# Side-chain changes in a minibinder against an MPN domain protein

The surface covered by this binder belongs to an MPN domain-containing protein from Gammaproteobacteria. It comprises the first helix of the sequence shown, the loop after it, a second helix and a bit of loop from much further along the chain. Leucines, an isoleucine and phenylalanines line the site, with charged residues around them.

Target, possibly one domain of the full protein: MTTDERLLIERARRLLSTAVCRGRMLTSPDEVRDFLLFTLALREQEVFGVLLLDNRNRVLLWRELFYGTLNQTAVYPREVVKLALQHNAAAVILVHNHPSGHPDASEADIALTRRLKQALALIDVRIPDHFIVAGDHTVSMAERGQL

Starting minibinder, 69 residues: SKLMFARLSVEFMKFTLKYRDQLDPEGGREVKKIAEEIKSLLEKITEVKDPRFLELKAEGIRLVEEINQ

Structure prediction before any mutation:
């Protein structure tokens, strides 16, 4: 990808970032994966975010919660819990990217997922998956047995 | 990669068509400007023979035309 191509996509992402995070427009698994690729594939830092879902698995909200690799363990369960309660979420999908393009979940990713799953279970909120955006791929930790 | 550029360009334009009612007039002008720049860059990519790229390029150019209506 040339510099001009990258810069143009980054302009596009910034333009649409606010509008997309508000809607229930992500109505299929493929649309969700395409959205996550669009918003995260070119990010130069790790970004951790959540998709809030209702009880029919419709997307209520996309929210980015943490930026940077040095503080991956700094995602506090209370921040995810607050968002889930504020929006009456029935489920939360966890999402982050690997700027390196490495598709595999780290031990830290697995530990964070388990910690959040335990916290959200106390308030009856499911975590059905954790997606990793790496290169041109969106990888499911659930499909790999890591949830 | 050229496949990635085409893929992300198509996703941008699909999302734009869904959300254009939520853009102010300046946002609407910027969308059209970005779409025309995407079209220009896609048209310059003539060396890629991957059927997935060719399909995305054609779809991308079609979507730019729809945005500019």
């Amino acid at each position: 990808m040339t510099t001009d191509e990258r810069l143009l996509i980054e302009r596009a992402r910034r333009l649409l970032s606010t509008a997309v995070c508000r809607g229930r427009m992500l109505t299929s698994p493929d649309e969700v994966r395409d959205f996550l690729l669009f918003t995260l594939a070119l990010r130069e830092q790790e970004v951790f975010g959540v998709l809030l879902l209702d009880n029919r698995n419709r997307v209520l909200l996309w929210r980015e919660l943490f930026y940077g690799t040095l503080n991956q363990t700094a995602v506090y369960p209370r921040e995810v819990v607050k968002l889930a309660l504020q929006h009456n979420a029935a489920a939360v999908i966890l999402v982050h990217n690997h700027p390196s393009g490495h598709p595999d979940a780290s031990e830290a990713d697995i530990a964070l997922t388990r910690r959040l799953k335990q916290a959200l279970a106390l308030i009856d909120v499911r975590i059905p998956d954790h997606f990793i955006v790496a290169g041109d791929h969106t990888v499911s930790m659930a499909e790999r047995g890591q949830l | 990669s050229k496949l990635m550029f085409a893929r992300l360009s198509v996703e941008f334009m699909k999302f734009t068509l869904k959300y254009r009612d939520q853009l102010d007039p300046e946002g609407g002008r910027e969308v059209k400007k970005i779409a025309e720049e995407i079209k220009s860059l896609l048209e310059k990519i003539t060396e890629v023979k991957d059927p997935r790229f060719l399909e995305l390029k054609a779809e991308g150019i079609r979507l730019v035309e729809e945005i500019n209506q």

The binder laid two helices across this surface. From helix 1, F5, L8, F12 and F15 met a hydrophobic strip that included target I9, L16, L26, F35 and F38. From helix 2, V31, I34, I38 and L41 followed the target's first helix, while E30 and E37 paired with target R11.

Every complex described here was modeled, and every binding outcome is a prediction drawn from those models, not a measurement. Each variant was built on the best design so far, the incumbent, and compared with it. Residues belong to the binder unless marked as the target's.

## V31M and L41Y

With V31M and L41Y in helix 2, computed binding went up. M31 lay against target L15, as the valine had, while Y41 exchanged the leucine's contact with target E5 for target D4 and L8. Elsewhere, L23 reached target A19, and R7 lost its hydrogen bond to the backbone of target D136. The larger side chains may have covered the target helix better, though their contributions could not be separated. This variant became the incumbent.

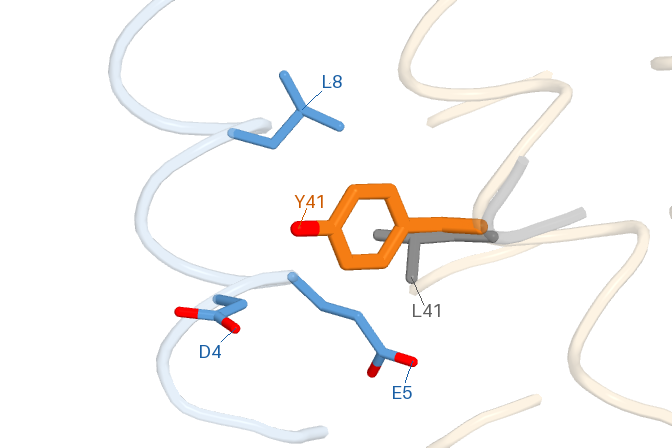
L41Y beside target D4, E5 and L8, with the old side chain in gray, the new one in orange and target residues in blue. Only one of the repeated predictions is pictured each time, with dashes for its possible hydrogen bonds; the text follows the consensus of the predictions, so the two can differ.

## S1L and S9R

The variant carrying S1L and S9R ranked far lower and was dropped. S1, at the N terminus, had only grazed target M1, and S9 in helix 1 had done the same with target I9. The new complex could not be modeled reliably, so there were no contacts to explain the loss.

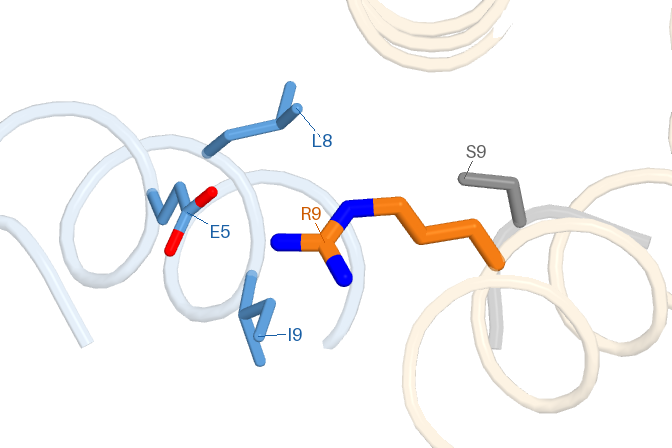
S9R near target E5, L8 and I9.

## S9M and Q22D

Combining S9M and Q22D in helix 1 brought computed binding down. M9 made fuller contact with target I9, while D22 stayed at the fringe, near target R22 and R24. Some contacts formed elsewhere, but M4 and F5 both came off target M1. The bulkier methionine may have shifted the start of the helix, although the aspartate could not be ruled out. Neither change was kept.

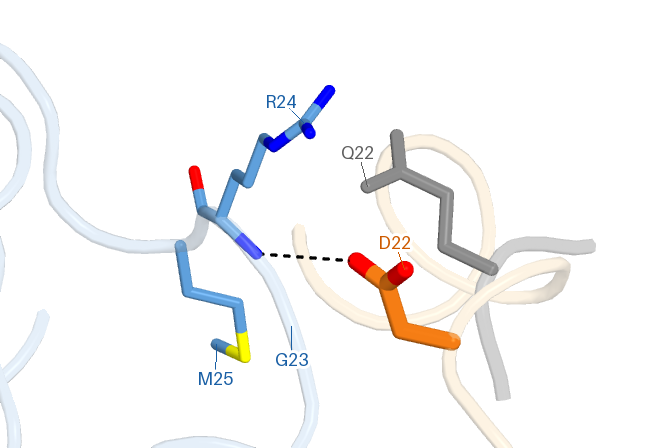
Q22D alongside target G23, R24 and M25.

## S1F

On its own, S1F ranked lower than the incumbent. The ring settled against target M1 and L42, where the serine had made almost no contact. Meanwhile M4 moved from target M1 to target L42, and binder L8 lost its hold on that same leucine. The phenylalanine seemed to compete for surface its neighbors already covered, and the serine stayed.

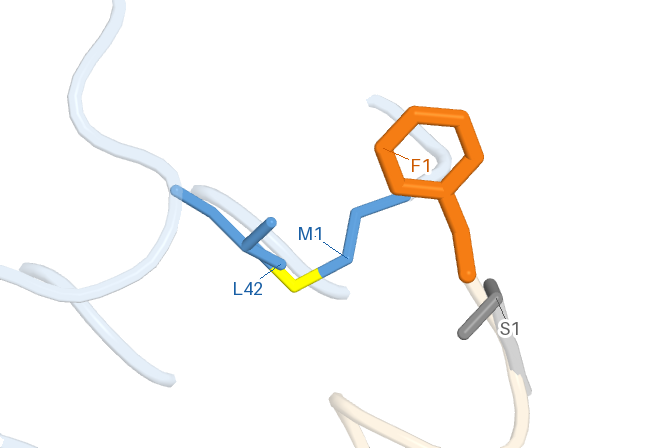
S1F with target M1 and L42.

## G27I and I38M

Computed binding rose when G27I and I38M were made in helix 2. Glycine had offered target L15 very little, whereas isoleucine reached target L15, A19 and R22. M38 retained the contact with target L8, which I34 now shared, and L23 met target M25. Filling the space beside the glycine with a nonpolar side chain was a plausible cause, but no variant isolated it. Both changes were carried forward.

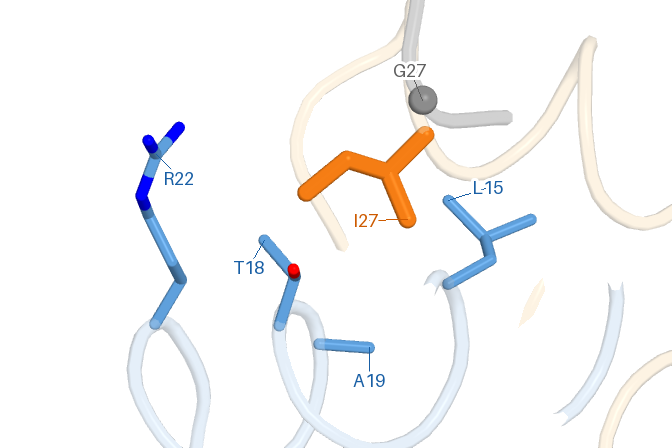
G27I among target L15, T18, A19 and R22.

## D24E and Y41E

D24E and Y41E together left computed binding about where it was. E24, in the loop between the binding helices, formed a salt bridge with target R22, which the shorter aspartate had hardly reached. E41 gave up the tyrosine's contacts with target D4 and L8 and put a negative charge near target D4 and E5. The effects may have canceled, or both may have been small. The incumbent stood.

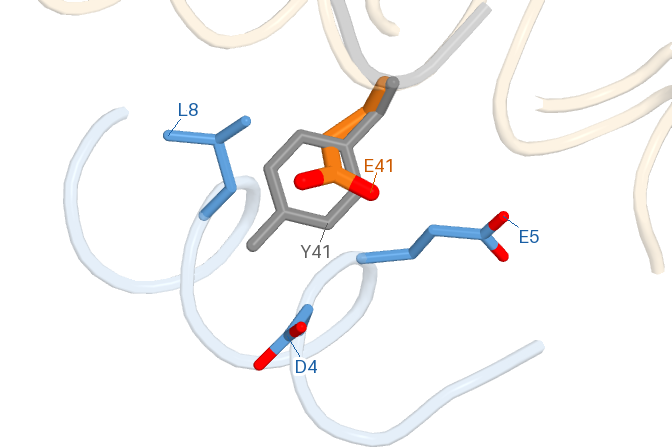
Y41E next to target D4, E5 and L8.

## F12R

The single change F12R, in the middle of helix 1, sent computed binding sharply down. Arginine still touched target A12 and F38, as phenylalanine had, but F15 lost target E31 and D34, and I34 lost target L8. The likely cost was chemical: a charged group that favors water had replaced an aromatic ring in a largely nonpolar site. F12 was retained.

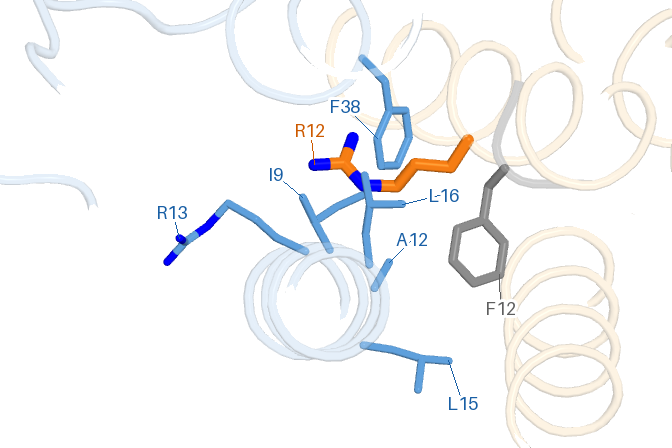
F12R surrounded by target I9, A12, R13, L15, L16 and F38.

## Y19Q

Y19Q, toward the end of helix 1, ranked lower. The tyrosine had rested against target M25 and E31 while hydrogen bonding to target E31 and the backbone of target L26. Glutamine kept only the contact with target M25. Although it can form hydrogen bonds, it apparently lacked the reach and rigid shape to make these ones, and it was not adopted.

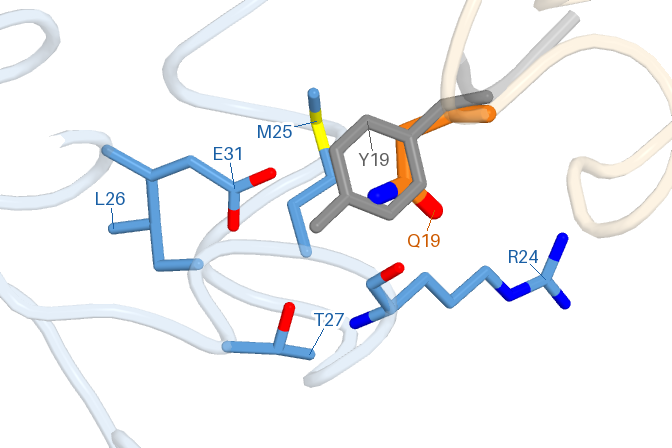
Y19Q beside target M25, L26, T27 and E31.

## L8E and M31G

With L8E in helix 1 and M31G in helix 2, computed binding fell. Binder L8 had nestled among target I9, F38 and L42. The glutamate lost target F38, though it found a salt bridge with target R13, and glycine all but abandoned target L15. Each change removed hydrophobic surface, which the new charge pairing evidently did not repay. Either could have been responsible, and both were discarded.

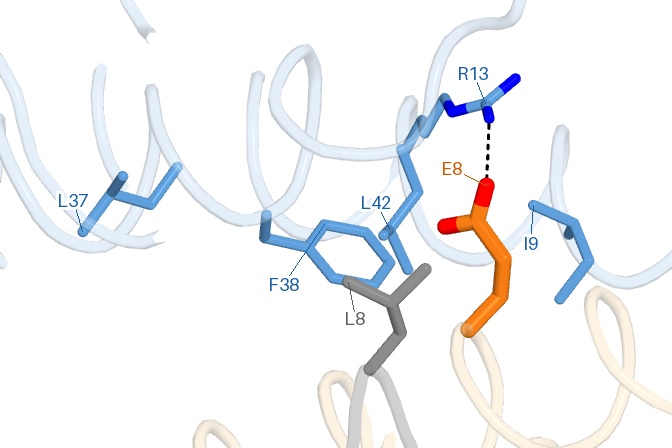
L8E among target I9, R13, L37, F38 and L42.

## K18Y and L23N

The pair K18Y and L23N ranked about level with the incumbent. K18 had made a salt bridge with target E31 and a hydrogen bond to target T27. Tyrosine instead lay along target R24 and M25, bonding to the arginine's backbone. In the binder's loop, N23 lost the leucine's contact with target M25. One set of edge interactions seemed to have replaced another, and the incumbent remained.

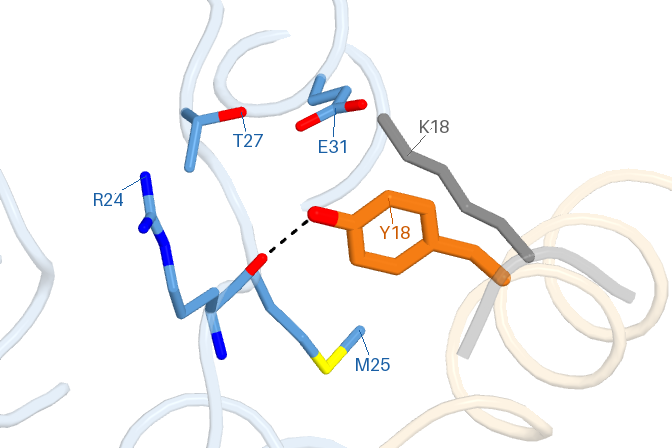
K18Y with target R24, M25, T27 and E31.

## K18S and Y41I

Computed binding held roughly steady with K18S and Y41I. Serine was too short to maintain the lysine's links to target T27 and E31, and I41 touched target E5 in place of target D4 and L8. A salt bridge had thus vanished at little apparent cost, perhaps because water competes well for charges at the edge of an interface. Neither change went forward.

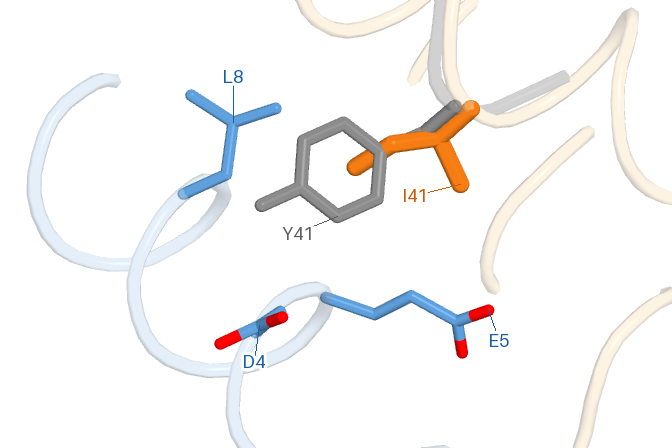
Y41I near target D4, E5 and L8.

## R7K and L8R

The adjacent helix 1 changes R7K and L8R ranked lower. K7 preserved the salt bridge with target D136. R8 also paired with that aspartate while keeping the leucine's neighbors, target I9, F38 and L42. Further along, E11 lost contact with target D34, and F15 and Y19 no longer pressed against target E31. A charge in the leucine's hydrophobic site was the likelier cause, though it was not tested alone. The variant was set aside.

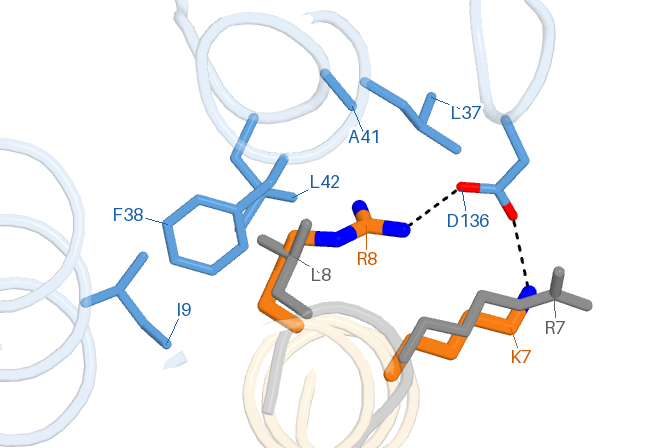
L8R and R7K with target I9, L37, F38, A41, L42 and D136.

## M31Q

M31Q alone drove computed binding far down. Glutamine still lay against target L15, but the R7 salt bridge to target D136 and the F15 contact with target E31 disappeared. Those differences hardly accounted for so large a drop. Since the two side chains are similar in size, the penalty probably came from holding a polar amide against a leucine. Methionine stayed.

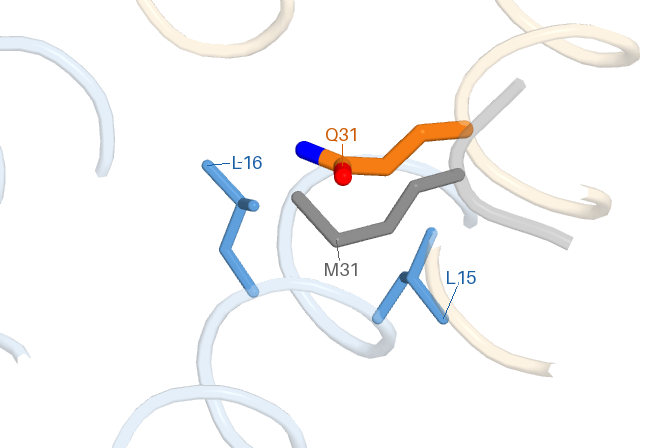
M31Q beside target L15 and L16.

## K2T and Y19K

Made together near opposite ends of helix 1, K2T and Y19K ranked far lower. Threonine lost the salt bridge with target E5 and only brushed target M1. K19 formed a salt bridge with target E31 and a hydrogen bond to the backbone of target M25, but the tyrosine's bond to target L26 was gone. The result agreed with Y19Q in suggesting that the tyrosine mattered, although the share due to K2T was unknown. The incumbent was unchanged.

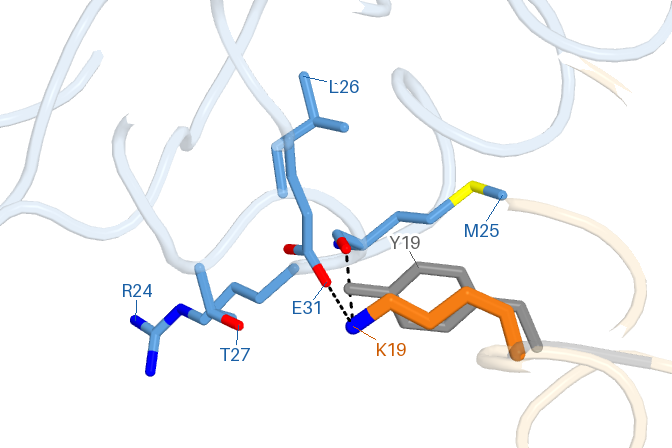
Y19K alongside target M25, L26, T27 and E31.

## E11I

E11I, in helix 1, ranked higher. The glutamate had sat against target D34, bringing like charges together. Isoleucine kept that contact without the charge and extended to target F38, while binder L8 picked up target L37. Relief of repulsion and added hydrophobic contact probably both helped, even though I27 slipped away from target A19 and R22. This variant became the incumbent.

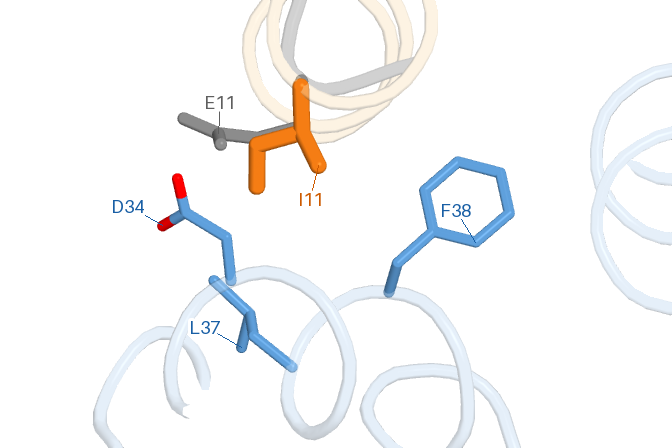
E11I next to target D34, L37 and F38.

## K32V and Y41E

K32V and Y41E in helix 2 made no clear difference to computed binding. Neither lysine nor valine at position 32 engaged the target consistently. E41 again lost the tyrosine's contacts and sat near the acidic target D4 and E5. Taken with the earlier variants at position 41, this suggested a tolerant site. Neither change was taken up.

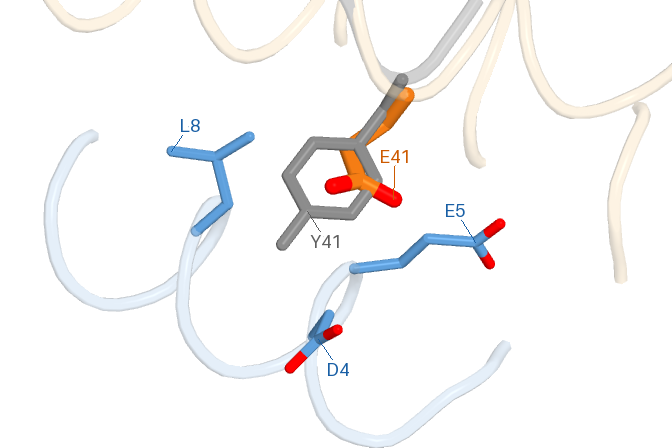
Y41E with target D4, E5 and L8.

## R7K and K33E

The variant with R7K and K33E ranked about the same as the incumbent and did not replace it. Where R7 had simply touched target D136, K7 added a salt bridge and a backbone hydrogen bond to it. Position 33 in helix 2 went from a glancing contact with target R11 to no stable one. The tolerance of lysine here strengthened the suspicion that L8R had caused the earlier loss.

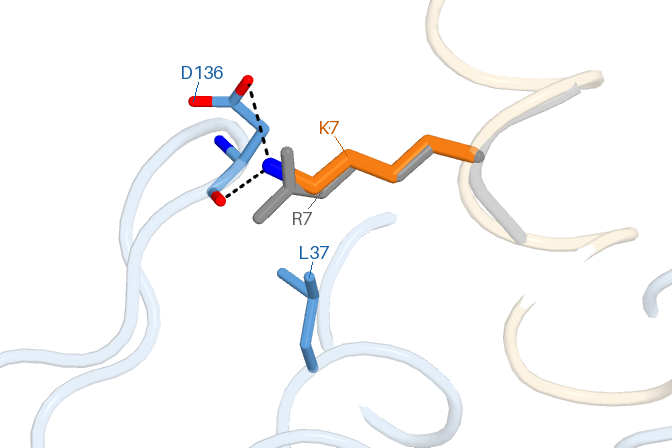
R7K near target L37 and D136.

## The final design: E11I, G27I, V31M, I38M and L41Y

The best design overall carried these five changes and ranked far higher than the start in computed binding, with a confidently predicted interface.

Final sequence: SKLMFARLSVIFMKFTLKYRDQLDPEIGREMKKIAEEMKSYLEKITEVKDPRFLELKAEGIRLVEEINQ

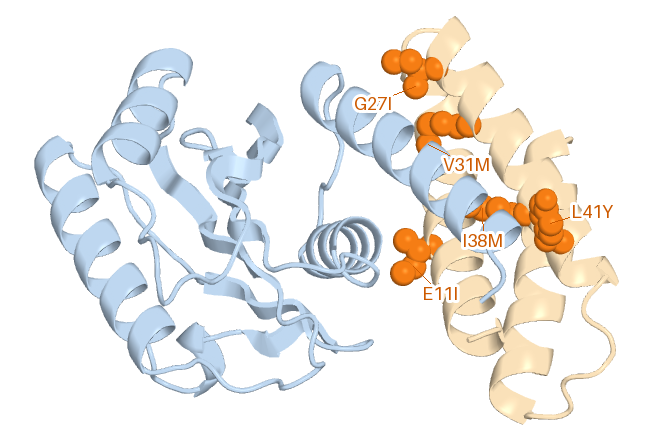
The whole final complex, with the target in pale blue, the binder in pale orange and the side chains that differ from the start as orange spheres.

## What this target wants from a binder

The predictions favored a continuous nonpolar face on helix 1. L8, I11 and F12 gathered around target F38, flanked by M4, F5 and F15, which were never varied. The clearest preferences, each from a single change, were for phenylalanine over arginine at position 12, isoleucine over glutamate at 11, and tyrosine over glutamine at 19, where the tyrosine both covered the target loop and hydrogen bonded to it.

On helix 2, the models favored hydrophobic side chains against target L15, with methionine much preferred to glutamine at position 31. I27 and M38, facing target L15 and L8 respectively, were favored as a pair. E30, I34 and E37 held the region around target R11 but went untested. Positions 7, 18 and 41 appeared more forgiving, and extra salt bridges at the edges brought no evident gain.

The changes to avoid, by these predictions, were a charge at position 12 and probably at 8, an acid facing target D34, a polar side chain at 31, and loss of the tyrosine at 19. Every variant that enlarged S1 or S9 also ranked lower, so small residues were the safer choice there, although only S1F was tested alone.